# Reshaping a minibinder against a bacterial purine nucleoside phosphorylase

Our target was a bacterial purine nucleoside phosphorylase. The site was an exposed strand edge, together with the helices and loops around it.

Target sequence: MRSGCQAQFTNQIQPRHPSTRPSPLHSPSLYSQRVAPVLQIAALNDHALIHGFSTMELGSVGLTHAKNPEAVRDARRRFAAALNLDPDTLTVAGAVHGEQVARVDEPTDSIEGVDALITDRPGIALFATYADCYPIVLWDPKHRAAGLVHAGWRGTEAHVATAALAEMAKQFGTKPEDVKAGIGPGICGNCYEVGADVAERFDQTFVKHSTGDRYQLDLAAANTAQLNAAGVRDVFNLDLCTKETEALPSHRRDHDGRRFGAIVALR

Starting minibinder, 77 residues: VDFDDFSSFSARELLEVLSDPELKEKFKEFLKERGFDVEKLKVSQTDDYVVVTVERPTKDGEDYPIALVFKVKRRRR

In silico complex, binder last:
């Protein structure tokens, strides 16, 4: 009889979330709201490459339908500052869940209709926003070239990460075997439930049946396999689930429009 | 263990470094050489990760904690 109000609140506070989480980074200290404002894949750290993923310690970096756009702009400025970058150099991918790639040669506010940005120029901070879709960093140390990819299930089916590699090869001479790729936070296969119409588009190795007509889809594994098939040997997957990590926005969990960001820049 | 760059070692190698005081000091010097402030260095470990939290001094005078994530690779015998 008690707890009618608590039952009404249960959808936001799932009973098994903290006790049944599979994520490798769900230690008590990393699970709390006091995580670092910026995360990096350690294996990608390089004197010539700047990369990072923001957390809610900085606040949302998503401008679409933001109740307080100035707070979002401030979060973006602080994200750039944390990486010692000029916030005026941010170039935003206007992602549409496709496979279009843009080369960036000078800072531009935004480029619409693209799900990947590439550059070989310093003074440009490639930027995109995420909540469950995967940020993928592509680093070519031989040509001092880099890419930032936005990969949801549609972009993954369309091979957006491979399209970005192909454009880096065309534009910069990049060879996939020299690339170091990093897969940042995104919704993990244990949390990403999809219908049969989506699941059937992927190799069975990336899909697990759940119940009824629902399946679990592992986009990180699918993108890793695509990068490996394209010749990238060094794929460093953060394996940090957005849905299971309170400090990261998740569309599937929150439905509130908040976003984290990814930055890629060259020194 | 060779401290050439971050891609030179795994999280397992880092666990060995952190357990040896002399190697740990070399790791701190490796971080300092790359512009990190190790005064507030924090280490946490899960079965699959070692996370090193350090600060990077910035031009605006703020210190921002950055979490460096090292994934532990399982070894087969």
């Amino acid at each position: 009889m008690r707890s009618g109000c608590q039952a009404q609140f249960t959808n936001q506070i799932q009973p098994r979330h903290p006790s049944t989480r599979p994520s490798p980074l769900h230690s008590p200290s990393l699970y709390s709201q006091r995580v670092a404002p910026v995360l990096q894949i350690a294996a990608l750290n390089d004197h010539a490459l700047i990369h990072g993923f923001s957390t809610m310690e900085l606040g949302s970096v998503g401008l679409t339908h933001a109740k307080n756009p100035e707070a979002v702009r401030d979060a973006r400025r602080r994200f750039a500052a944390a990486l010692n970058l000029d916030p005026d150099t941010l170039t935003v991918a206007g992602a549409v869940h496709g496979e279009q790639v843009a080369r960036v040669d000078e800072p531009t506010d935004s480029i619409e209709g693209v799900d990947a940005l590439i550059t070989d120029r310093p003074g440009i901070a490639l930027f995109a926003t995420y909540a469950d879709c995967y940020p993928i960093v592509l680093w070519d140390p031989k040509h001092r070239a880099a890419g930032l990819v936005h990969a949801g299930w549609r972009g993954t089916e369309a091979h957006v990460a491979t399209a970005a590699l192909a454009e880096m090869a065309k534009q910069f001479g990049t060879k996939p075997e020299d690339v170091k790729a990093g897969i940042g936070p995104g919704i993990c296969g244990n949390c990403y439930e999809v219908g049969a119409d989506v699941a059937e588009r992927f190799d069975q190795t990336f899909v697990k049946h759940s119940t009824g007509d629902r399946y679990q889809l592992d986009l990180a594994a699918a993108n890793t396999a695509q990068l490996n098939a394209a010749g990238v040997r060094d794929v460093f997957n953060l394996d940090l689930c957005t849905k299971e990590t309170e400090a990261l926005p998740s569309h599937r969990r929150d439905h509130d429009g908040r976003r984290f960001g990814a930055i890629v820049a060259l020194r | 263990v060779d401290f050439d760059d971050f891609s030179s070692f795994s999280a397992r190698e880092l666990l060995e470094v952190l357990s040896d005081p002399e190697l740990k000091e070399k790791f701190k010097e490796f971080l300092k050489e790359r512009g990190f402030d190790v005064e507030k260095l924090k280490v946490s470990q899960t079965d699959d990760y070692v996370v090193v939290t350090v600060e990077r001094p910035t031009k605006d005078g703020e210190d921002y904690p950055i979490a460096l994530v090292f994934k532990v690779k399982r070894r087969r015998r």

The binder's third strand lay along that edge, where its Ala67 and Val69 made backbone hydrogen bonds with target Val38, Gln40 and Ala42. Every structure and every effect of a substitution described here came from computational prediction, and none was measured.

## Tyrosine 49 to tryptophan, leucine 68 to histidine

Let's begin with binder Tyr49, which hydrogen-bonded to the backbone of target Leu238 and Asp239, and Leu68, which rested against target Gln40. This mutant was predicted to bind far more weakly and could not be placed reliably. Either substitution might have been responsible.

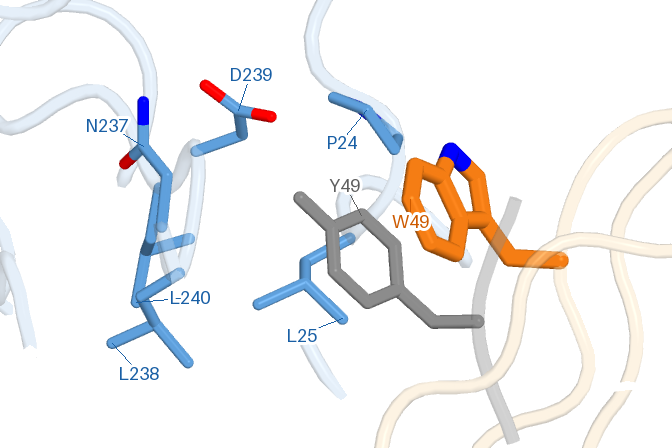
Tyrosine 49 to tryptophan, overlaid on the earlier pose, with the old side chain gray, the new one orange, and target residues including Leu238 and Asp239 blue. Only one of the repeated predictions is pictured each time, with dashes for its possible hydrogen bonds; the text counts only contacts that most of the models share.

## Phenylalanine 6 to leucine, isoleucine 66 to valine

Binder Phe6 touched target Ala42 and Asn45, while Ile66 met target Gln40. Predicted affinity fell sharply, leaving the binding arrangement uncertain. Both replacements were smaller, so lost packing was a possible cause.

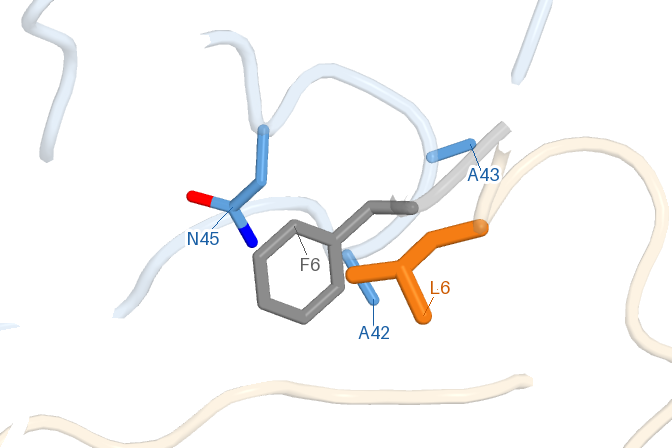
Phenylalanine 6 to leucine, beside target Ala42, Ala43 and Asn45.

## Tyrosine 64 to arginine, leucine 68 to isoleucine

Binder Tyr64 covered target Ala81 and Ala82, and Leu68 contacted target Gln40. The mutant came out far behind in the prediction, without a dependable interface. Perhaps charged arginine suited the alanine patch poorly, though isoleucine could also have mattered.

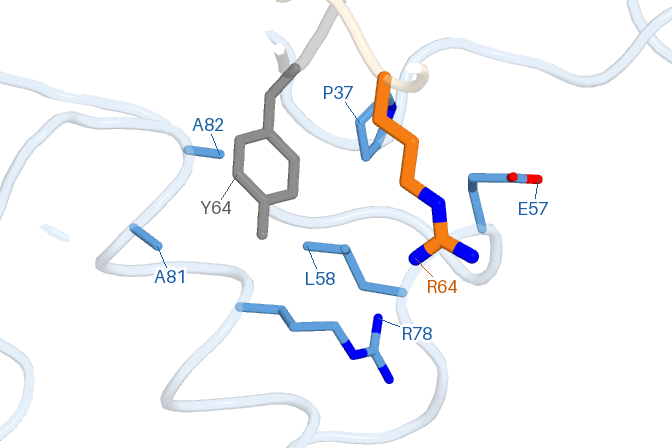
Tyrosine 64 to arginine, with target Arg78, Ala81 and Ala82.

## Phenylalanine 6 to threonine, arginine 34 to histidine, isoleucine 66 to tyrosine

Here binder Phe6 lay against target Ala42 and Asn45, Arg34 against target His47, and Ile66 against target Gln40. The combination was predicted to be strongly deleterious. No trustworthy contacts remained to tell us why.

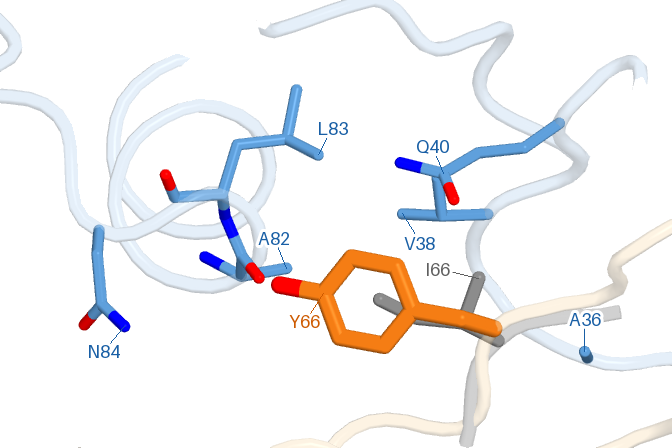
Isoleucine 66 to tyrosine, overlaid on the earlier pose near target Val38 and Gln40.

## Arginine 56 to valine, proline 65 to arginine

Binder Arg56 sat near another positive charge, target Arg267, and Pro65 touched target Pro37. This mutant was expected to be a much weaker binder. Its placement was unresolved, but losing proline's rigidity may have outweighed any relief of repulsion.

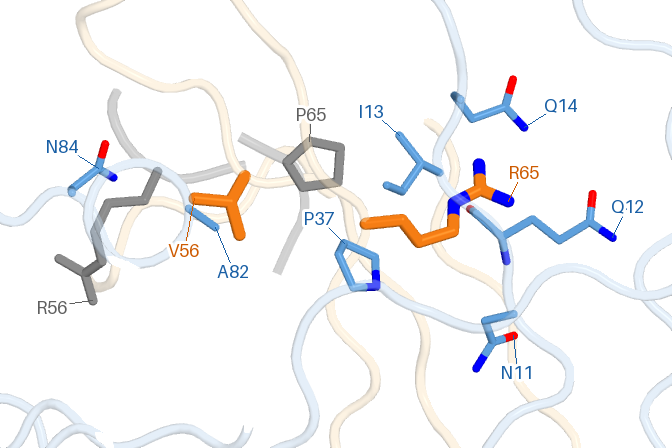
Proline 65 to arginine and arginine 56 to valine, with target Pro37, Ala82 and Asn84.

## Leucine 14 to valine, valine 69 to isoleucine

Still in the starting design, binder Leu14 had no consistent target partner, whereas Val69's side chain met target Leu238. Predicted affinity rose, making this the best design so far.

Ile69 kept the backbone bonds and reached target Leu39 as well as Leu238. The binder shifted, bringing its Arg56 against target Leu83 and Asn84 and its Ile66 against target Val38, while its Lys59 lost a backbone bond to Asn84. Isoleucine's extra carbon plausibly filled a hydrophobic gap, although neither substitution was tested alone. Both were carried forward.

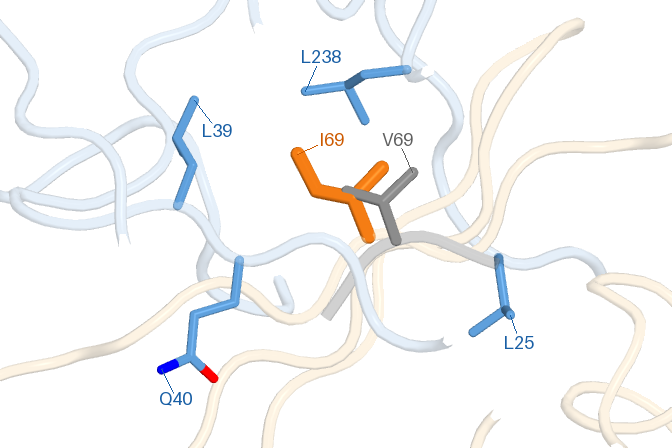
Valine 69 to isoleucine, with target Leu39, Gln40 and Leu238.

## Leucine 18 to phenylalanine, glutamine 45 to glutamate

Binder Leu18 made no lasting target contact, and Gln45 formed a backbone hydrogen bond with target Ser27. The mutant was predicted to bind more weakly than the best design so far. Neither new residue engaged the target, so the lost bond, or phenylalanine's bulk within the binder, may have hurt.

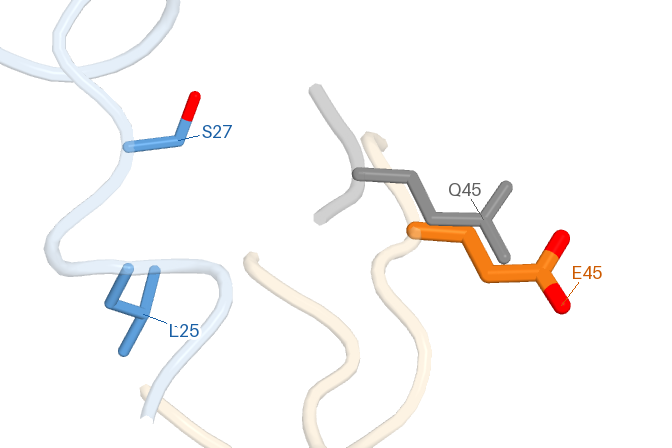
Glutamine 45 to glutamate, near target Leu25 and Ser27.

## Serine 44 to glutamate, arginine 56 to asparagine

Binder Ser44 only grazed target Gln33. Arg56 leaned on target Leu83 and Asn84, still close to Arg267. These substitutions were predicted to be beneficial, and both joined the best design so far.

Glu44 found no regular partner, but Asn56 hydrogen-bonded to the backbone of target Ala82. Binder Thr58 gained contact with target Asn84, while binder Thr46 left target Ser29. Trading charge repulsion for a hydrogen bond offered a reasonable explanation, though Glu44 could have contributed.

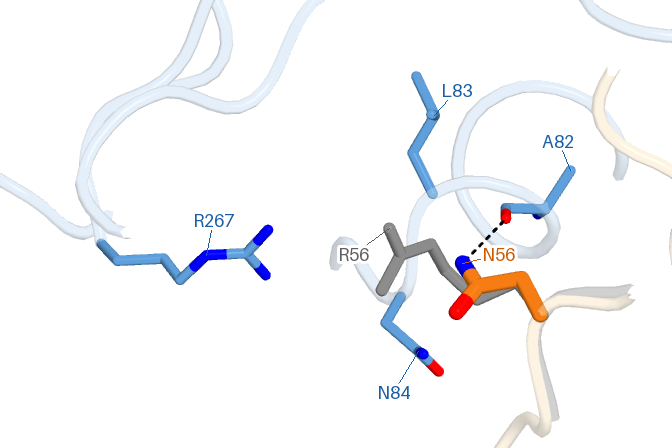
Arginine 56 to asparagine, with target Ala82, Asn84 and Arg267.

## Serine 7 to valine, alanine 67 to leucine

Binder Ser7 hydrogen-bonded to target Lys180, and Ala67 paired with target Val38 and Gln40. Predicted affinity fell steeply, and no clear binding mode emerged. Valine lacked serine's hydroxyl, and leucine may have crowded the paired strands.

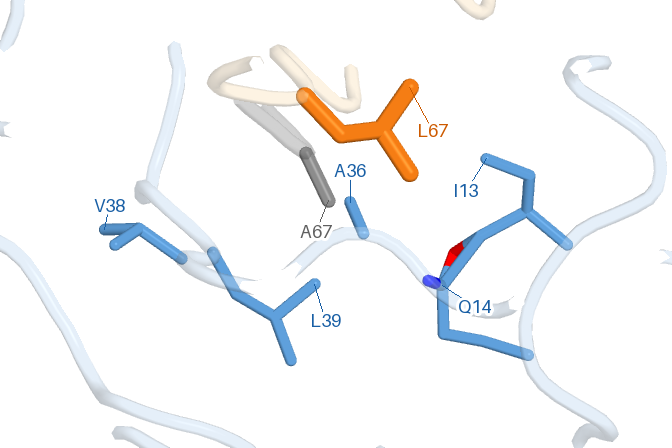
Alanine 67 to leucine, near target Val38 and Leu39.

## Aspartate 48 to leucine, asparagine 56 to leucine, proline 65 to methionine

Binder Asp48 had no stable contact, Asn56 bonded to target Ala82, and Pro65 sat on target Pro37. This mutant came out behind in the prediction.

In a shifted pose, Leu48 stayed unengaged, Leu56 touched target Leu83, and Met65 merely brushed target residues 36 to 38. Binder Thr58 and Lys59 gained contacts with target Ala82 and Asn84, respectively, perhaps too little to replace asparagine's bond and proline's fit.

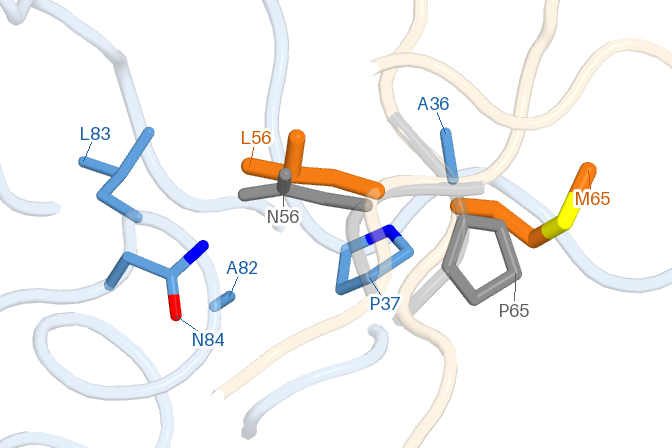
Asparagine 56 to leucine and proline 65 to methionine, with target Pro37, Ala82 and Leu83.

## Phenylalanine 6 to alanine, alanine 67 to valine, lysine 71 to leucine

Binder Phe6 now covered target Ala42, Ala43 and Asn45, Ala67 paired with the target strand, and Lys71 formed a salt bridge with target Asp239. Much weaker binding was predicted, with no reliable geometry. Losing the ring, crowding the strand or removing the charge could each have contributed.

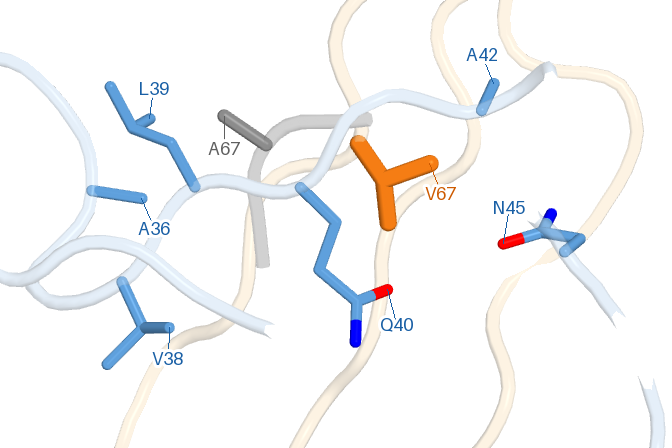
Alanine 67 to valine, beside target Val38, Leu39 and Gln40.

## Asparagine 56 to isoleucine, lysine 71 to threonine

Recall that binder Asn56 bonded to target Ala82, and Lys71 to target Asp239. Replacing both was predicted to be highly deleterious. The complex was too uncertain to interpret, though neither new side chain seemed able to reproduce the original interaction.

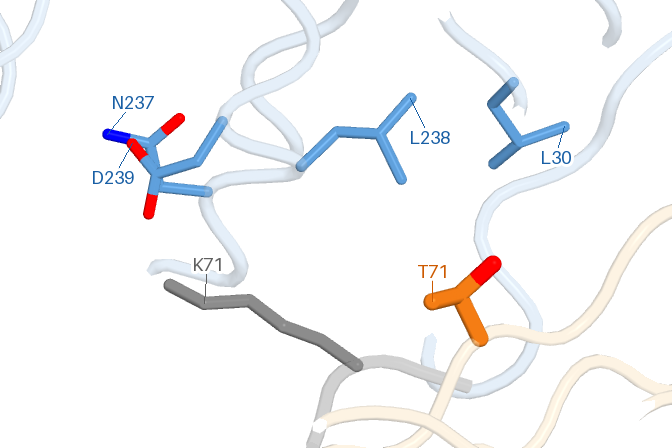
Lysine 71 to threonine, overlaid on the earlier pose near target Leu238 and Asp239.

## Asparagine 56 to valine, leucine 68 to histidine

Again binder Asn56 held target Ala82, while Leu68 lay against target Gln40. The mutant fell far behind in the prediction and had no settled position. Histidine 68 had now appeared in two large setbacks, which was suggestive, but it never appeared alone.

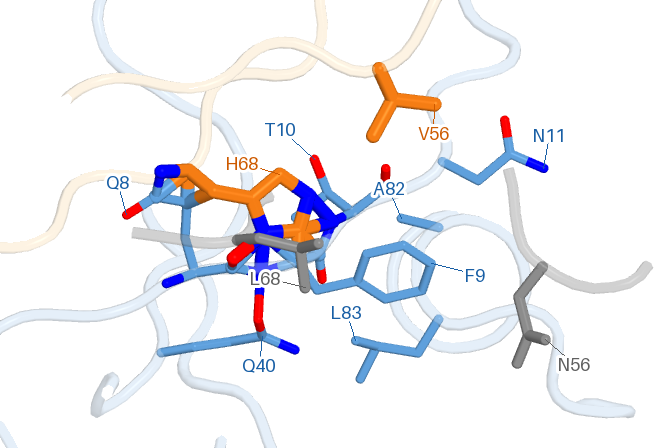
Leucine 68 to histidine and asparagine 56 to valine, with target Gln40, Ala82 and Leu83.

## Serine 8 to asparagine, tyrosine 49 to alanine, arginine 74 to histidine

Binder Ser8 had no persistent partner. Tyr49 touched target Leu30 and Leu240 and bonded to the backbone of Leu238 and Asp239, while binder Arg74 formed a salt bridge with Asp239. The mutant was predicted to bind more tightly and became the best design so far.

Neither Asn8 nor Ala49 held the target, but His74 settled against target Phe236. As the pose shifted, binder Lys59 regained its backbone bond to target Asn84, and Lys71 exchanged packing against target Asp239 for a hydrogen bond to Leu238's backbone. Notice that attractive-looking contacts were given up here. Removing bulk may have allowed a better overall fit, though the three effects could not be separated.

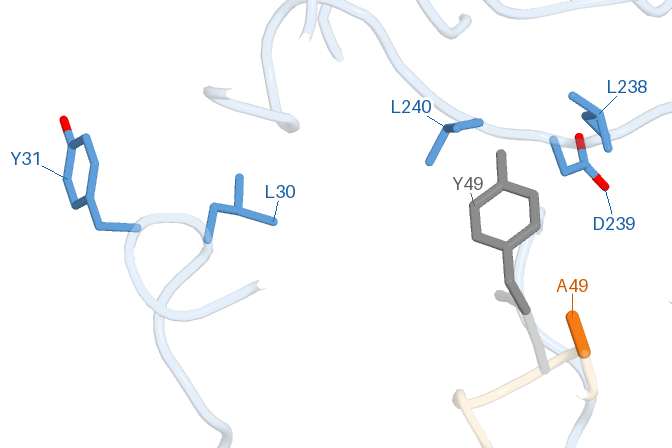
Tyrosine 49 to alanine, with target Leu30, Leu238, Asp239 and Leu240.

## Proline 57 to isoleucine, alanine 67 to threonine

Both binder residues made backbone hydrogen bonds, Pro57 with target Asn84 and Ala67 with target Val38 and Gln40. A far weaker binder was expected, with no convincing placement. The branched replacements may have disturbed the backbone alignment those bonds required.

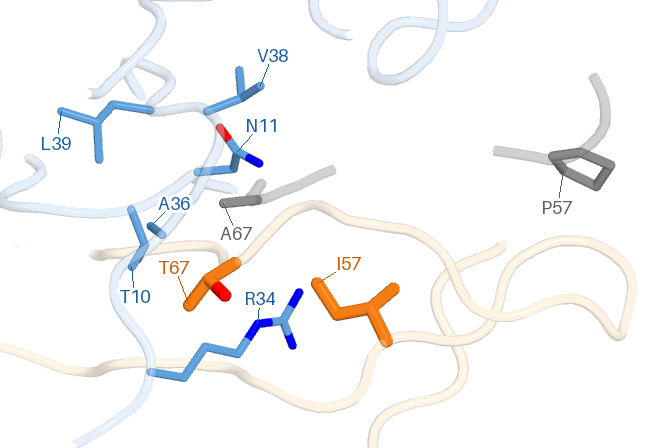
Alanine 67 to threonine and proline 57 to isoleucine, with target Ala36, Val38 and Leu39.

## Isoleucine 66 to tyrosine, lysine 71 to methionine

Binder Ile66 contacted target Val38 and Gln40, and Lys71 both touched and hydrogen-bonded to target Leu238. Predicted affinity fell greatly, and the interface was poorly defined. Tyrosine may have been too bulky, and methionine lacked lysine's hydrogen-bonding amine.

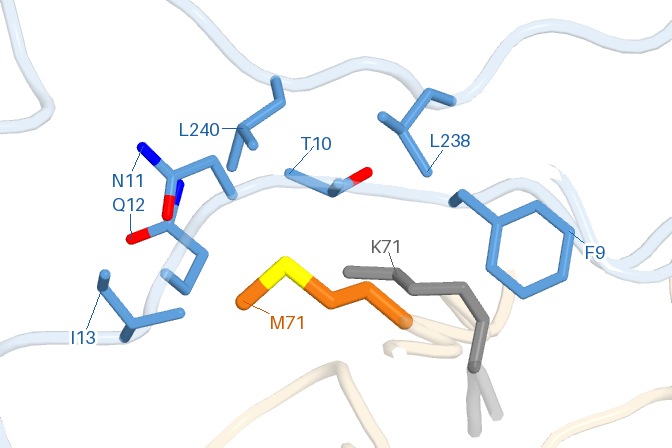
Lysine 71 to methionine, with target Leu238 and Leu240.

## What this target asked of a binder

The best design overall combined Asn8, Val14, Glu44, Ala49, Asn56, Ile69 and His74. It came out far ahead of the start in the prediction, with a confidently modelled interface.

Final sequence: VDFDDFSNFSAREVLEVLSDPELKEKFKEFLKERGFDVEKLKVEQTDDAVVVTVENPTKDGEDYPIALIFKVKHRRR

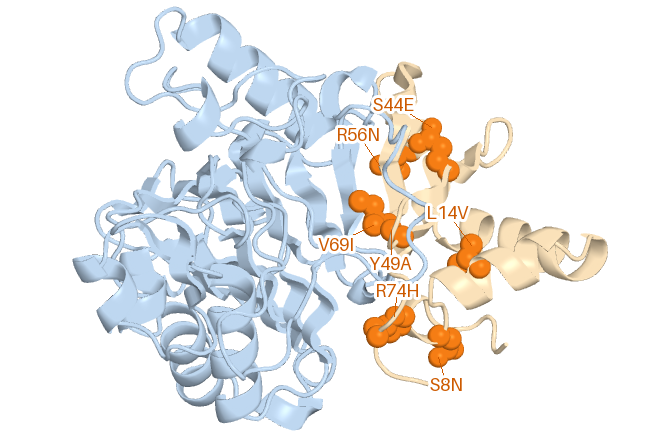
The final complex, with the target pale blue, the binder pale orange, and side chains that differ from the start as orange spheres.

So what should we take away? The predictions favored a binder strand paired with target Val38, Gln40 and Ala42, carrying a small alanine at 67 and a hydrophobic isoleucine at 69 against target Leu39 and Leu238. Around it, they favored keeping the binder's aromatic Phe6 and Tyr64, rigid Pro57 and Pro65, and aliphatic Ile66 and Leu68. At the flanks, they favored hydrogen-bond donors, binder Asn56 and Lys71, facing target backbone, along with a small residue at 49 combined with His74 against target Phe236.

They disfavored mutants that enlarged binder position 67, shrank Phe6, put tyrosine at 66 or histidine at 68, made 56 hydrophobic, or replaced Lys71. Because substitutions always came in groups, each of those preferences remained an inference.